A nanobody against an ascorbate-specific PTS EIIA component

A proline in one of the target's loops presented a rigid, nonpolar ring, around which the starting nanobody gathered leucine side chains. The target was the ascorbate-specific PTS system EIIA component from an unclassified Bacillota, possibly one domain of it. All structures and outcomes here were computed, not measured, and remain unverified predictions.

Target sequence: MLLNEMLSKNHIQVNVEAKDWEKAIDLGGEILLKEKLIELSYIEAVKKTKREIGPYIVIAPGIALSHARPENGVNKTSMSLIQLKNPVKFGHEENDPVKLIFTLATTDNKSHLESLRQLMGVMTESSDMDILFTTKDVDKIVEVINKHS

Starting nanobody sequence: QVQLVESGGGLVQAGGSLRLSCAASRRSSGTHVMAWFRQAPGKEREFVAKILWSLGSTTYGDSVKGRFTISRDKGKNTVYLQMDSLKPEDTAVYYCAAGGLLGSLRKPEGYDYWGQGTQVTVSS

Folding the sequences together gives this model.
Amino acid sequence: MLLNEMLSKNHIQVNVEAKDWEKAIDLGGEILLKEKLIELSYIEAVKKTKREIGPYIVIAPGIALSHARPENGVNKTSMSLIQLKNPVKFGHEENDPVKLIFTLATTDNKSHLESLRQLMGVMTESSDMDILFTTKDVDKIVEVINKHS
Amino acid sequence: QVQLVESGGGLVQAGGSLRLSCAASRRSSGTHVMAWFRQAPGKEREFVAKILWSLGSTTYGDSVKGRFTISRDKGKNTVYLQMDSLKPEDTAVYYCAAGGLLGSLRKPEGYDYWGQGTQVTVSS
């Protein structure tokens, strides 16, 4: 599944307010939950794992990949992206604070690895990441996603 | 091709201050994170500080935390290291480095571009 098929324009929000990491995870997950692409248990599984083992989802400076196992409640392979208005601390010594949160829901390991590979392609382009971190225009984010799909 | 040029090194007495500069020739792939490393004679390069170019968020090595400050000026493509309360053990060649988001950011292997280094000597 291509990146632009998982992450459609209506799954992208910019300038989002969240006071803490729990709200930030909730807001990213709610985009998928509203379409029944995931269950509430999926969002709760992400938060539970972070509380138990630490901020495993903070994968690069300023970037979190909110994800759990498919059995925690994935109905369809999908993705959302929120760009926070103000970066939020997740407790990661190297990569805090977080500005971008991708929520990734996949039904199997093959889809999971393919989605990660496509996201890594985006993250290797500094100018594209500058757009994702700073733009208030969702269409510019869509252009970046299409470029890497 | 990114070129990094350090300046501002020199001799200073313990307790003193120095400010290092690192000018980057341009932005490109692999310049999203800027960092300072240092190398004392007979030792491996040690992580000093890094800054995320877009957001300005910073991380410091334990031995310099609270004494050193990394910052950047986007308009000049320049990163700075303000070094306060200097100690003899801070004596080293200081290197500017640039890398992408996905590297090992506390290790030299995480950085693609390096300056030639500038000597800092702290006398007792």
């Amino acid at each position: 599944m291509l990146l632009n098929e998982m992450l459609s324009k209506n799954h992208i929000q910019v300038n989002v307010e969240a006071k803490d990491w729990e709200k930030a995870i909730d807001l990213g997950g709610e985009i998928l939950l509203k379409e029944k692409l995931i269950e509430l248990s999926y969002i709760e599984a992400v938060k539970k794992t972070k509380r138990e083992i630490g901020p495993y989802i903070v994968i690069a400076p300023g970037i979190a990949l909110s994800h759990a196992r498919p059995e925690n409640g994935v109905n369809k392979t999908s993705m959302s992206l929120i760009q926070l208005k103000n970066p939020v601390k997740f407790g990661h010594e190297e990569n805090d604070p977080v500005k971008l949160i991708f929520t990734l829901a996949t039904t199997d390991n093959k889809s999971h690895l393919e989605s990660l590979r496509q996201l890594m392609g985006v993250m290797t382009e500094s100018s594209d990441m500058d757009i994702l971190f700073t733009t208030k225009d969702v269409d510019k984010i869509v252009e970046v996603i299409n470029k890497h799909s | 091709q990114v070129q990094l040029v350090e300046s501002g090194g020199g001799l200073v007495q313990a307790g003193g201050s120095l400010r290092l500069s690192c000018a980057a020739s341009r932005r490109s792939s692999g310049t999203h994170v800027m960092a300072w490393f240092r190398q004392a004679p007979g030792k491996e390069r040690e992580f000093v500080a890094k800054i995320l170019w877009s957001l300005g968020s910073t991380t410091y090595g334990d031995s310099v935390k609270g004494r050193f400050t990394i910052s950047r000026d986007k308009g000049k493509n320049t990163v700075y290291l303000q070094m306060d309360s200097l100690k003899p053990e801070d004596t080293a060649v200081y290197y500017c480095a640039a890398g992408g988001l996905l590297g090992s950011l506390r290790k030299p292997e995480g950085y693609d571009y390096w300056g030639q280094g500038t000597q800092v000597t702290v006398s007792s």

Numbering ran sequentially along each chain, without an antibody scheme. The proline was target Pro61. The site also included loop residues Glu94, Pro97 and Lys99, and a largely helical stretch from Met120 to Phe133. At each step, a script mutated the binder's CDR loops, starting from the best design so far, the incumbent.

Step 1. H32W replaced a CDR1 histidine that only grazed target Ser126, Met129, Asp130 and Phe133. For this binder, the mutation was predicted to hinder binding, and it was dropped. The variant had no reliable placement on the target, so its contacts could not be read. The large indole ring may have been too bulky for the space beside the helix.

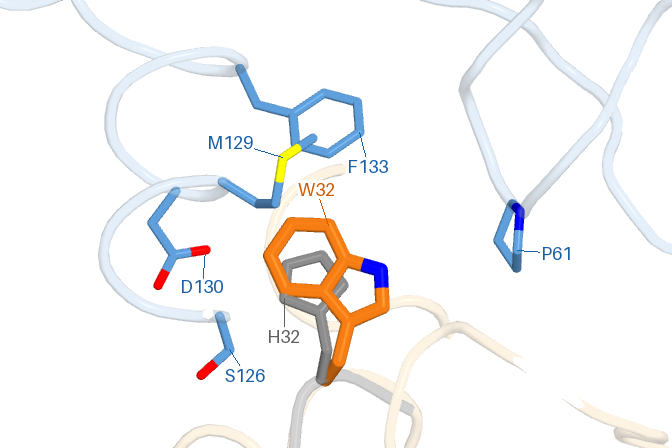
H32W near target Pro61, Ser126, Met129, Asp130 and Phe133, with the old side chain gray, the new one orange and target residues blue. The close-ups each come from a single predicted structure, whose polar contacts are dashed; the text counts only contacts that most of the models share.

Step 2. G30L+R106Y changed a CDR1 glycine lying lightly against target Ser126 and a CDR3 arginine that rested against target Glu94 and formed a salt bridge with it. Predicted binding was impaired, and the starting design stayed. No dependable complex emerged. Tyrosine could not have supplied the positive charge for that bridge, but the leucine may also have contributed.

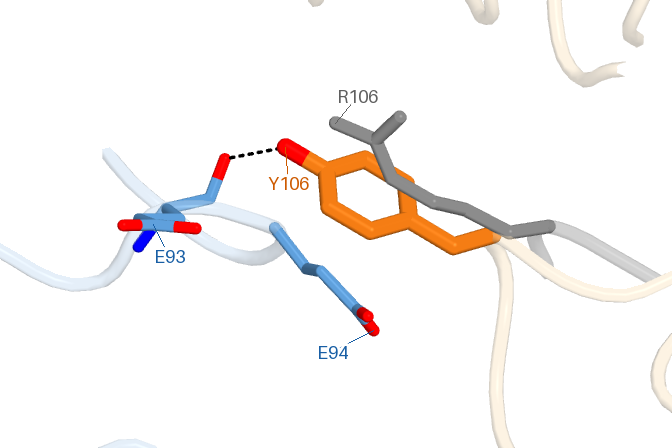
R106Y beside target Glu93 and Glu94.

Step 3. S54G+L102H altered CDR2 Ser54, which hydrogen-bonded to target Asp130 and touched Phe133, and CDR3 Leu102, which lay against target Met120 and Met123. The variant was expected to bind less tightly than the incumbent and was set aside. Its position on the target was uncertain. Removing a hydroxyl and placing a polar ring among methionines could each have been costly.

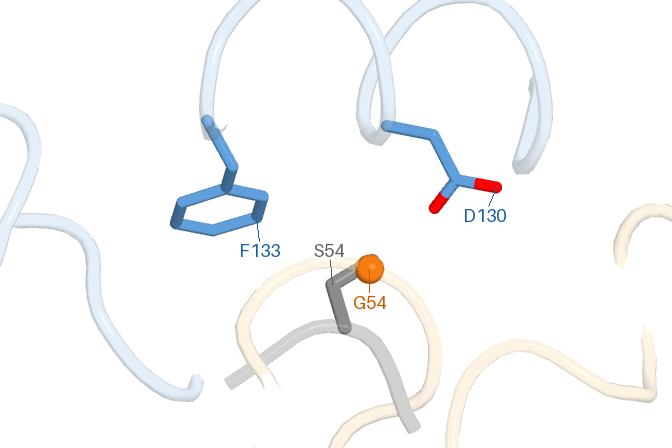
S54G beside target Asp130 and Phe133.

Step 4. G30Y+S57V replaced Gly30, at the edge of target Ser126, and CDR2 Ser57, which sat against target Pro97. The pair was predicted to hinder binding and was not kept. The model could not settle on a binding arrangement. Both mutations added bulk, but crowding could not be assigned to either.

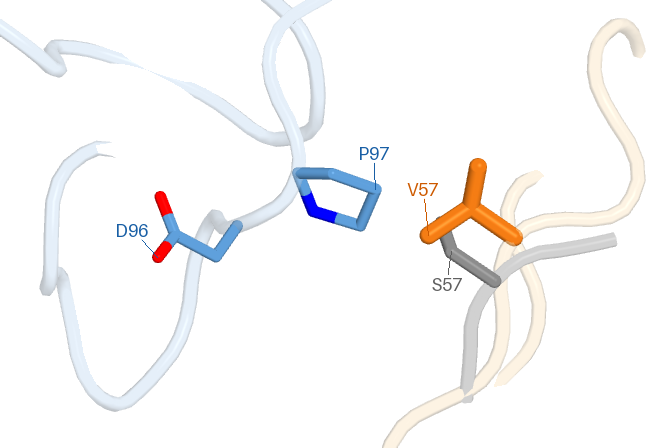
S57V beside target Asp96 and Pro97.

Step 5. S28G+S29R changed neighboring CDR1 serines. Ser28 hydrogen-bonded through its backbone to target Ser126, while Ser29 brushed target Thr124, Glu125 and Ser126. Modelled binding improved, and this variant became the incumbent. Gly28 kept the backbone bond, which needed no side chain, and Arg29 formed a salt bridge with target Glu125. The new charge pair and glycine's backbone freedom were both plausible contributors.

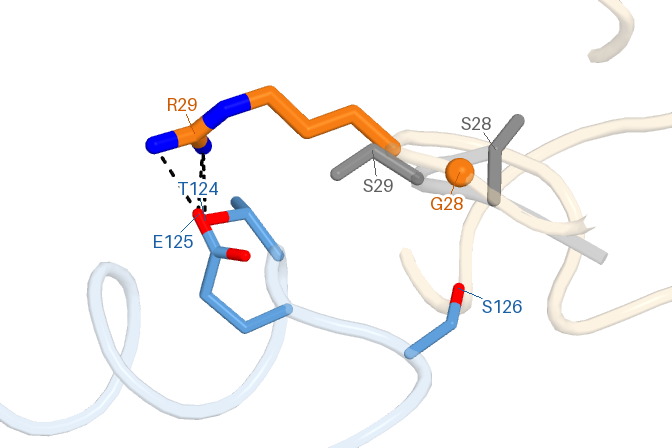
S28G+S29R beside target Thr124, Glu125 and Ser126.

Step 6. S57G+L101V shortened Ser57, against target Pro97, and CDR3 Leu101, against target Pro61 and Met129. The variant was computed to bind less tightly, so the incumbent stood. No trustworthy placement was found. Smaller side chains might have left gaps at either patch.

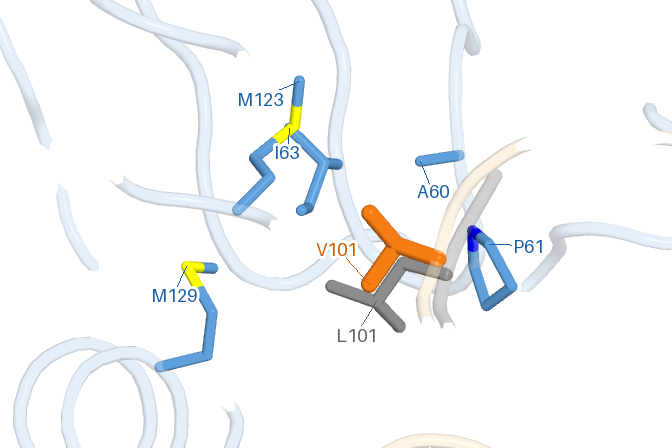
L101V near target Ala60, Pro61, Ile63, Met123 and Met129.

Step 7. L101F put an aromatic ring in place of the same leucine, which touched target Pro61 and Met129. For this binder, the mutation was predicted to hinder binding and was discarded. Phe101 nevertheless reached target Ala60, Pro61, Ile63, Met123, Met129 and Phe133. These broader contacts did not explain the result. Perhaps leucine's shape suited this nonpolar patch better than a rigid ring did.

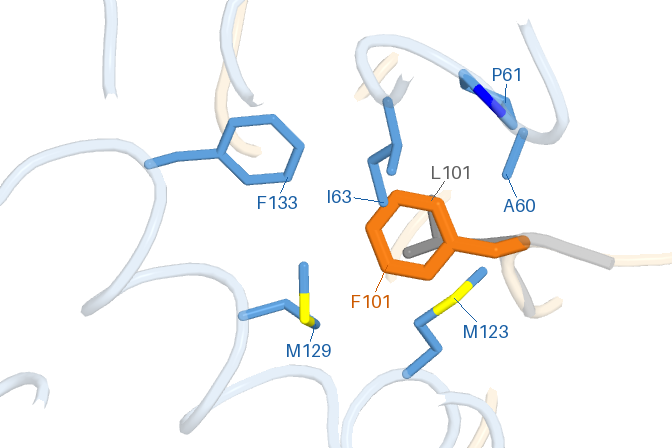
L101F among target Ala60, Pro61, Ile63, Met123, Met129 and Phe133.

Step 8. L55I exchanged a CDR2 leucine, lying against target Lys99 and Phe133, for its isomer. Predicted binding improved, and the mutation was carried forward. Ile55 kept the same partners, and binder Leu52 gained contact with target Phe133. Branching nearer the backbone may have settled the loop more snugly around that aromatic ring while preserving its nonpolar character.

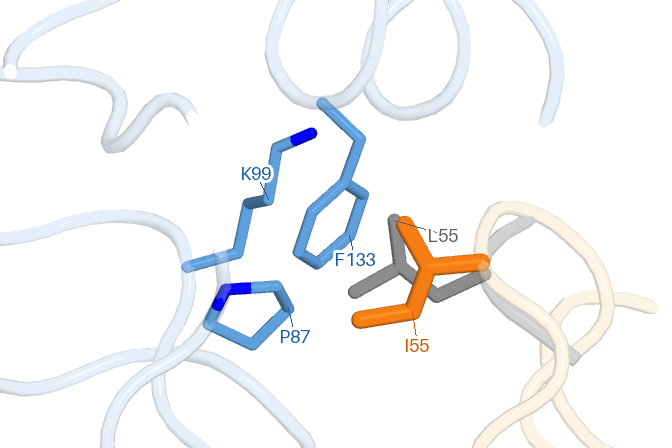
L55I near target Pro87, Lys99 and Phe133.

Step 9. I55R+S57G replaced that isoleucine, against target Lys99 and Phe133, and Ser57, against target Pro97. The variant was expected to bind far less tightly and was rejected. Its docking was unresolved. Arginine would have brought positive charge near the target's lysine, a plausible penalty, although the loss of the serine side chain could also have mattered.

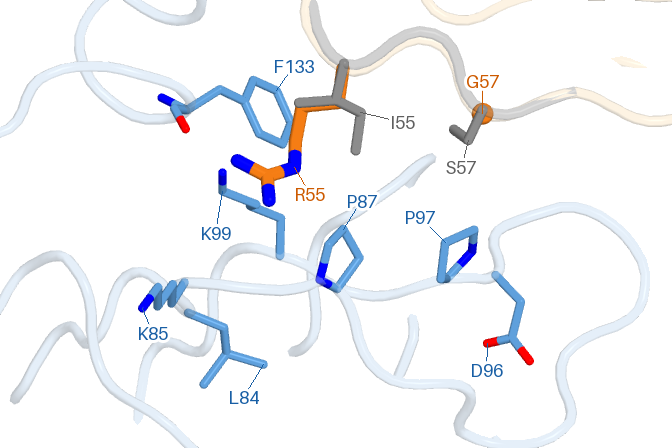
I55R+S57G laid onto the earlier design's pose, near target Pro87, Pro97, Lys99 and Phe133.

Step 10. R27L+R106E changed CDR1 Arg27 and CDR3 Arg106, which formed salt bridges with target Asp130 and Glu94, respectively. The pair was predicted to hinder binding severely, leaving the incumbent in place. No credible complex was obtained. Neither replacement could pair with an acid, and Glu106 might have been repelled by target Glu94; their separate effects were unknown.

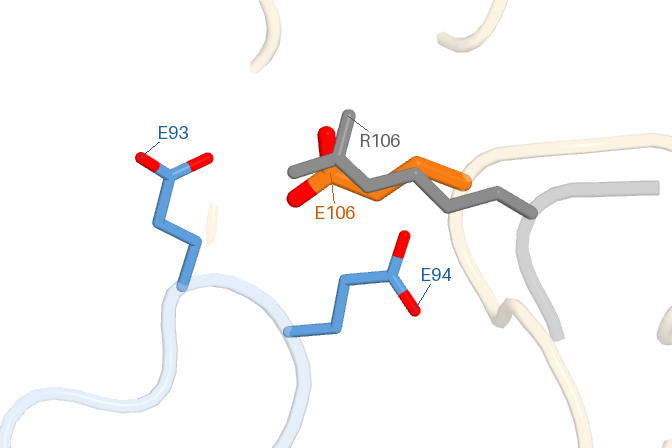
R106E beside target Glu93 and Glu94.

Step 11. G30Q+L105T replaced Gly30, which skimmed target Thr124 and Ser126, and CDR3 Leu105, which lay against target Pro61. Computed binding improved, and both mutations entered the incumbent. Gln30 only brushed Thr124, while Thr105 kept the proline contact. Binder Arg29 gained backbone hydrogen bonding to target Ser126, although binder His32 lost its bond to the target Glu125 backbone and binder Arg106 lost its salt bridge. The benefit may have come from a resettling of the loops.

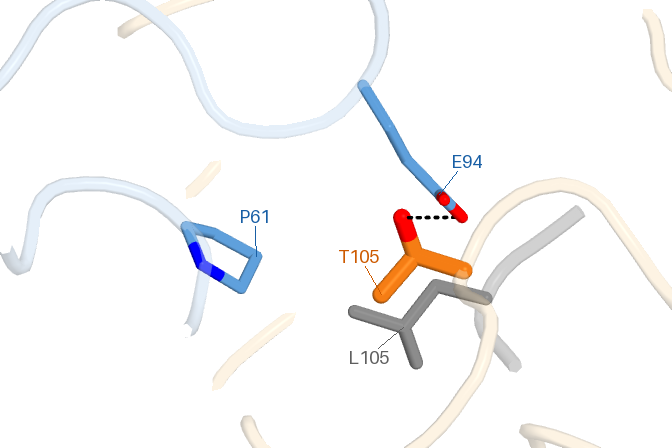
L105T beside target Pro61 and Glu94.

Step 12. T105S removed a methyl group from the threonine touching target Pro61. The variant was predicted to bind less tightly, so threonine stayed. Ser105 lost the proline contact and only grazed target Glu94. Since leucine and threonine had both reached the ring, serine probably offered too little nonpolar surface.

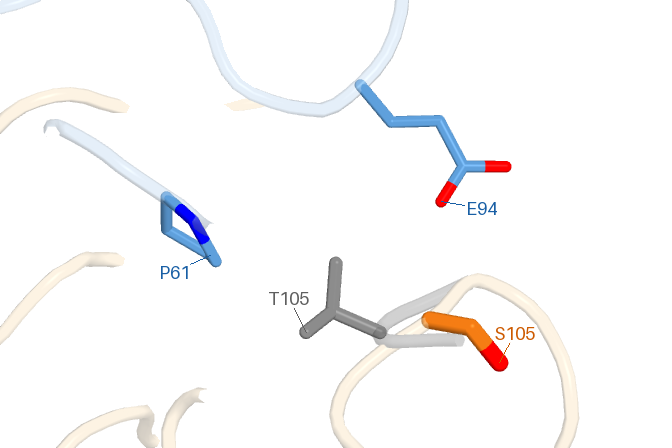
T105S beside target Pro61 and Glu94.

Step 13. Q30G restored glycine where glutamine had made slight contact with target Thr124. For this binder, the reversal was predicted to hinder binding and was not adopted. Gly30 brushed target Ser126, and binder His32 gained a hydrogen bond to that serine. However, binder Arg29 lost its backbone bonding to the same residue, and binder Lys74 lost a salt bridge with target Asp130. Glutamine had apparently helped indirectly, by influencing the loop's shape.

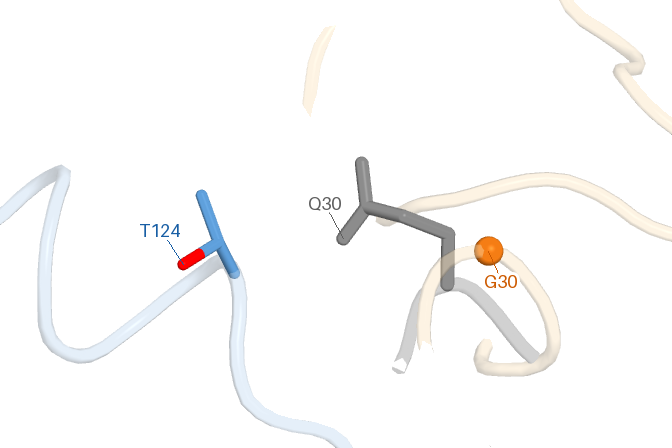
Q30G beside target Thr124.

Step 14. G28N added a side chain to the glycine whose backbone hydrogen-bonded to target Ser126. Modelled binding was greatly impaired, and glycine was retained. Asn28 merely skimmed Ser126, binder Arg29 lost its backbone bonds to that serine, and binder His32 lost its bond to the target Met123 backbone. CDR3 gained contacts with target Ile63 and Glu93, evidently without compensating. A side chain larger than serine's may have displaced CDR1.

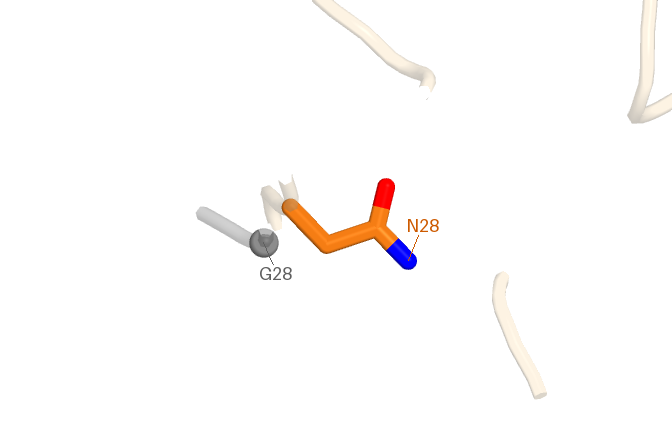
Close-up of G28N, with no target residue near enough to be drawn.

Step 15. Q30G+H32I changed Gln30, in slight contact with target Thr124, and His32, which by then hydrogen-bonded to the target backbone at Met123 and Ser126 and lay against Thr124, Glu125, Ser126 and Met129. The variant was predicted to bind more tightly and became the incumbent. Ile32 rested against target Pro61, while Gly30 hydrogen-bonded through its backbone to target Thr124 and Ser126. Binder Thr31 also bonded to Ser126, and binder Arg27 touched that serine and regained its bridge to target Asp130. Binder Arg29 lost its backbone bonds to Ser126, and binder Ser54 lost some contact with Asp130.

Because Q30G alone had lowered predicted binding, H32I made the difference in this background. Isoleucine, less bulky than tryptophan and less polar than histidine, probably suited the proline and let CDR1 lie differently along the target.

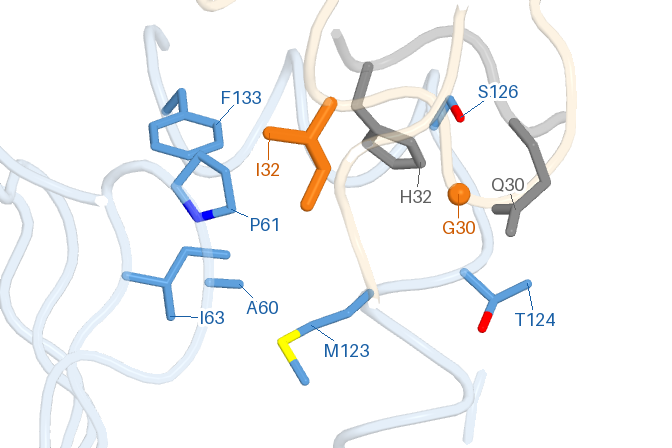
Q30G+H32I near target Pro61, Met123, Thr124, Ser126 and Phe133.

Step 16. G28R+T105R replaced Gly28 and Thr105, whose backbones hydrogen-bonded to target Ser126 and Glu94, respectively. The pair was predicted to hinder binding severely and was dropped. Each arginine only grazed the former partner. Binder Arg27 lost its contact with Ser126 and its bridge to Asp130, and binder Thr31 lost a hydrogen bond to Ser126. New contacts arose with target Pro61, Asp130 and Phe133. The disruption of CDR1 recalled G28N, suggesting crowding at position 28, though T105R may have shared the blame.

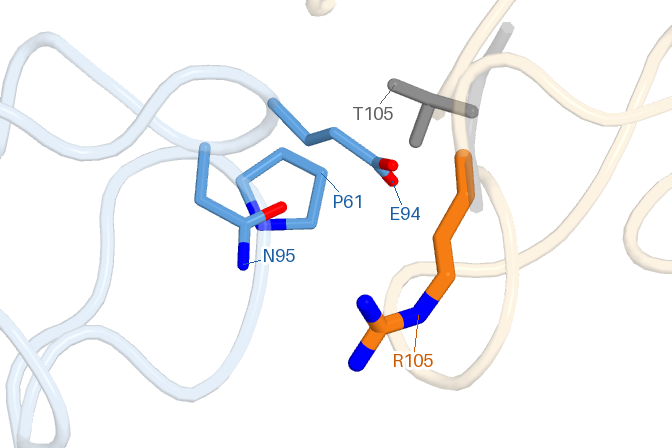
T105R near target Pro61, Glu94 and Asn95.

The best design overall came from step 15 and carried S28G+S29R+H32I+L55I+L105T, with position 30 back at glycine. Its interface was modelled with confidence, and its predicted binding was far better than that of the starting nanobody.

Final nanobody sequence: QVQLVESGGGLVQAGGSLRLSCAASRRGRGTIVMAWFRQAPGKEREFVAKILWSIGSTTYGDSVKGRFTISRDKGKNTVYLQMDSLKPEDTAVYYCAAGGLLGSTRKPEGYDYWGQGTQVTVSS

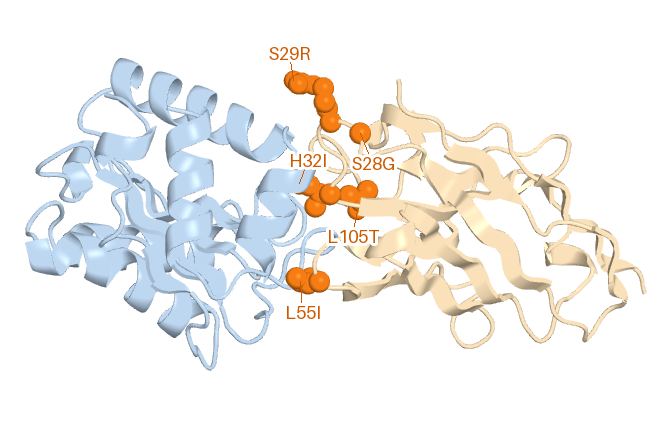
The whole final complex, with the target pale blue, the binder pale orange and side chains that differ from the start as orange spheres.

The predictions favored a binder that covered the target's nonpolar patches with medium-sized aliphatic side chains. Binder Ile32, Val33 and Leu52 met target Pro61, Ile55 met target Lys99 and Phe133, and Leu101 met target Met120, Met123 and Thr124. Aromatic replacements at 32 and 101 were disfavored, even where contact broadened.

Along target Thr124 and Ser126, the predictions favored a close approach by the CDR1 backbone, through binder Gly28, Gly30 and Thr31, with Arg29 resting on the threonine. Glycine suited position 28, where larger side chains were best avoided. At position 30, glutamine was preferred alongside His32, but glycine served well with Ile32.

The target's acids were met by hydrogen-bond donors and positive charge: binder Arg27 and Ser54 at Asp130, and binder Lys50, Ser104, Thr105 and Arg106 around Glu94. Threonine was preferred over serine at 105. On the weaker evidence of paired mutations, the predictions also favored keeping Arg27, Ser54, Arg106 and, beside target Pro97, Ser57, and avoiding like charges next to target Glu94 or Lys99.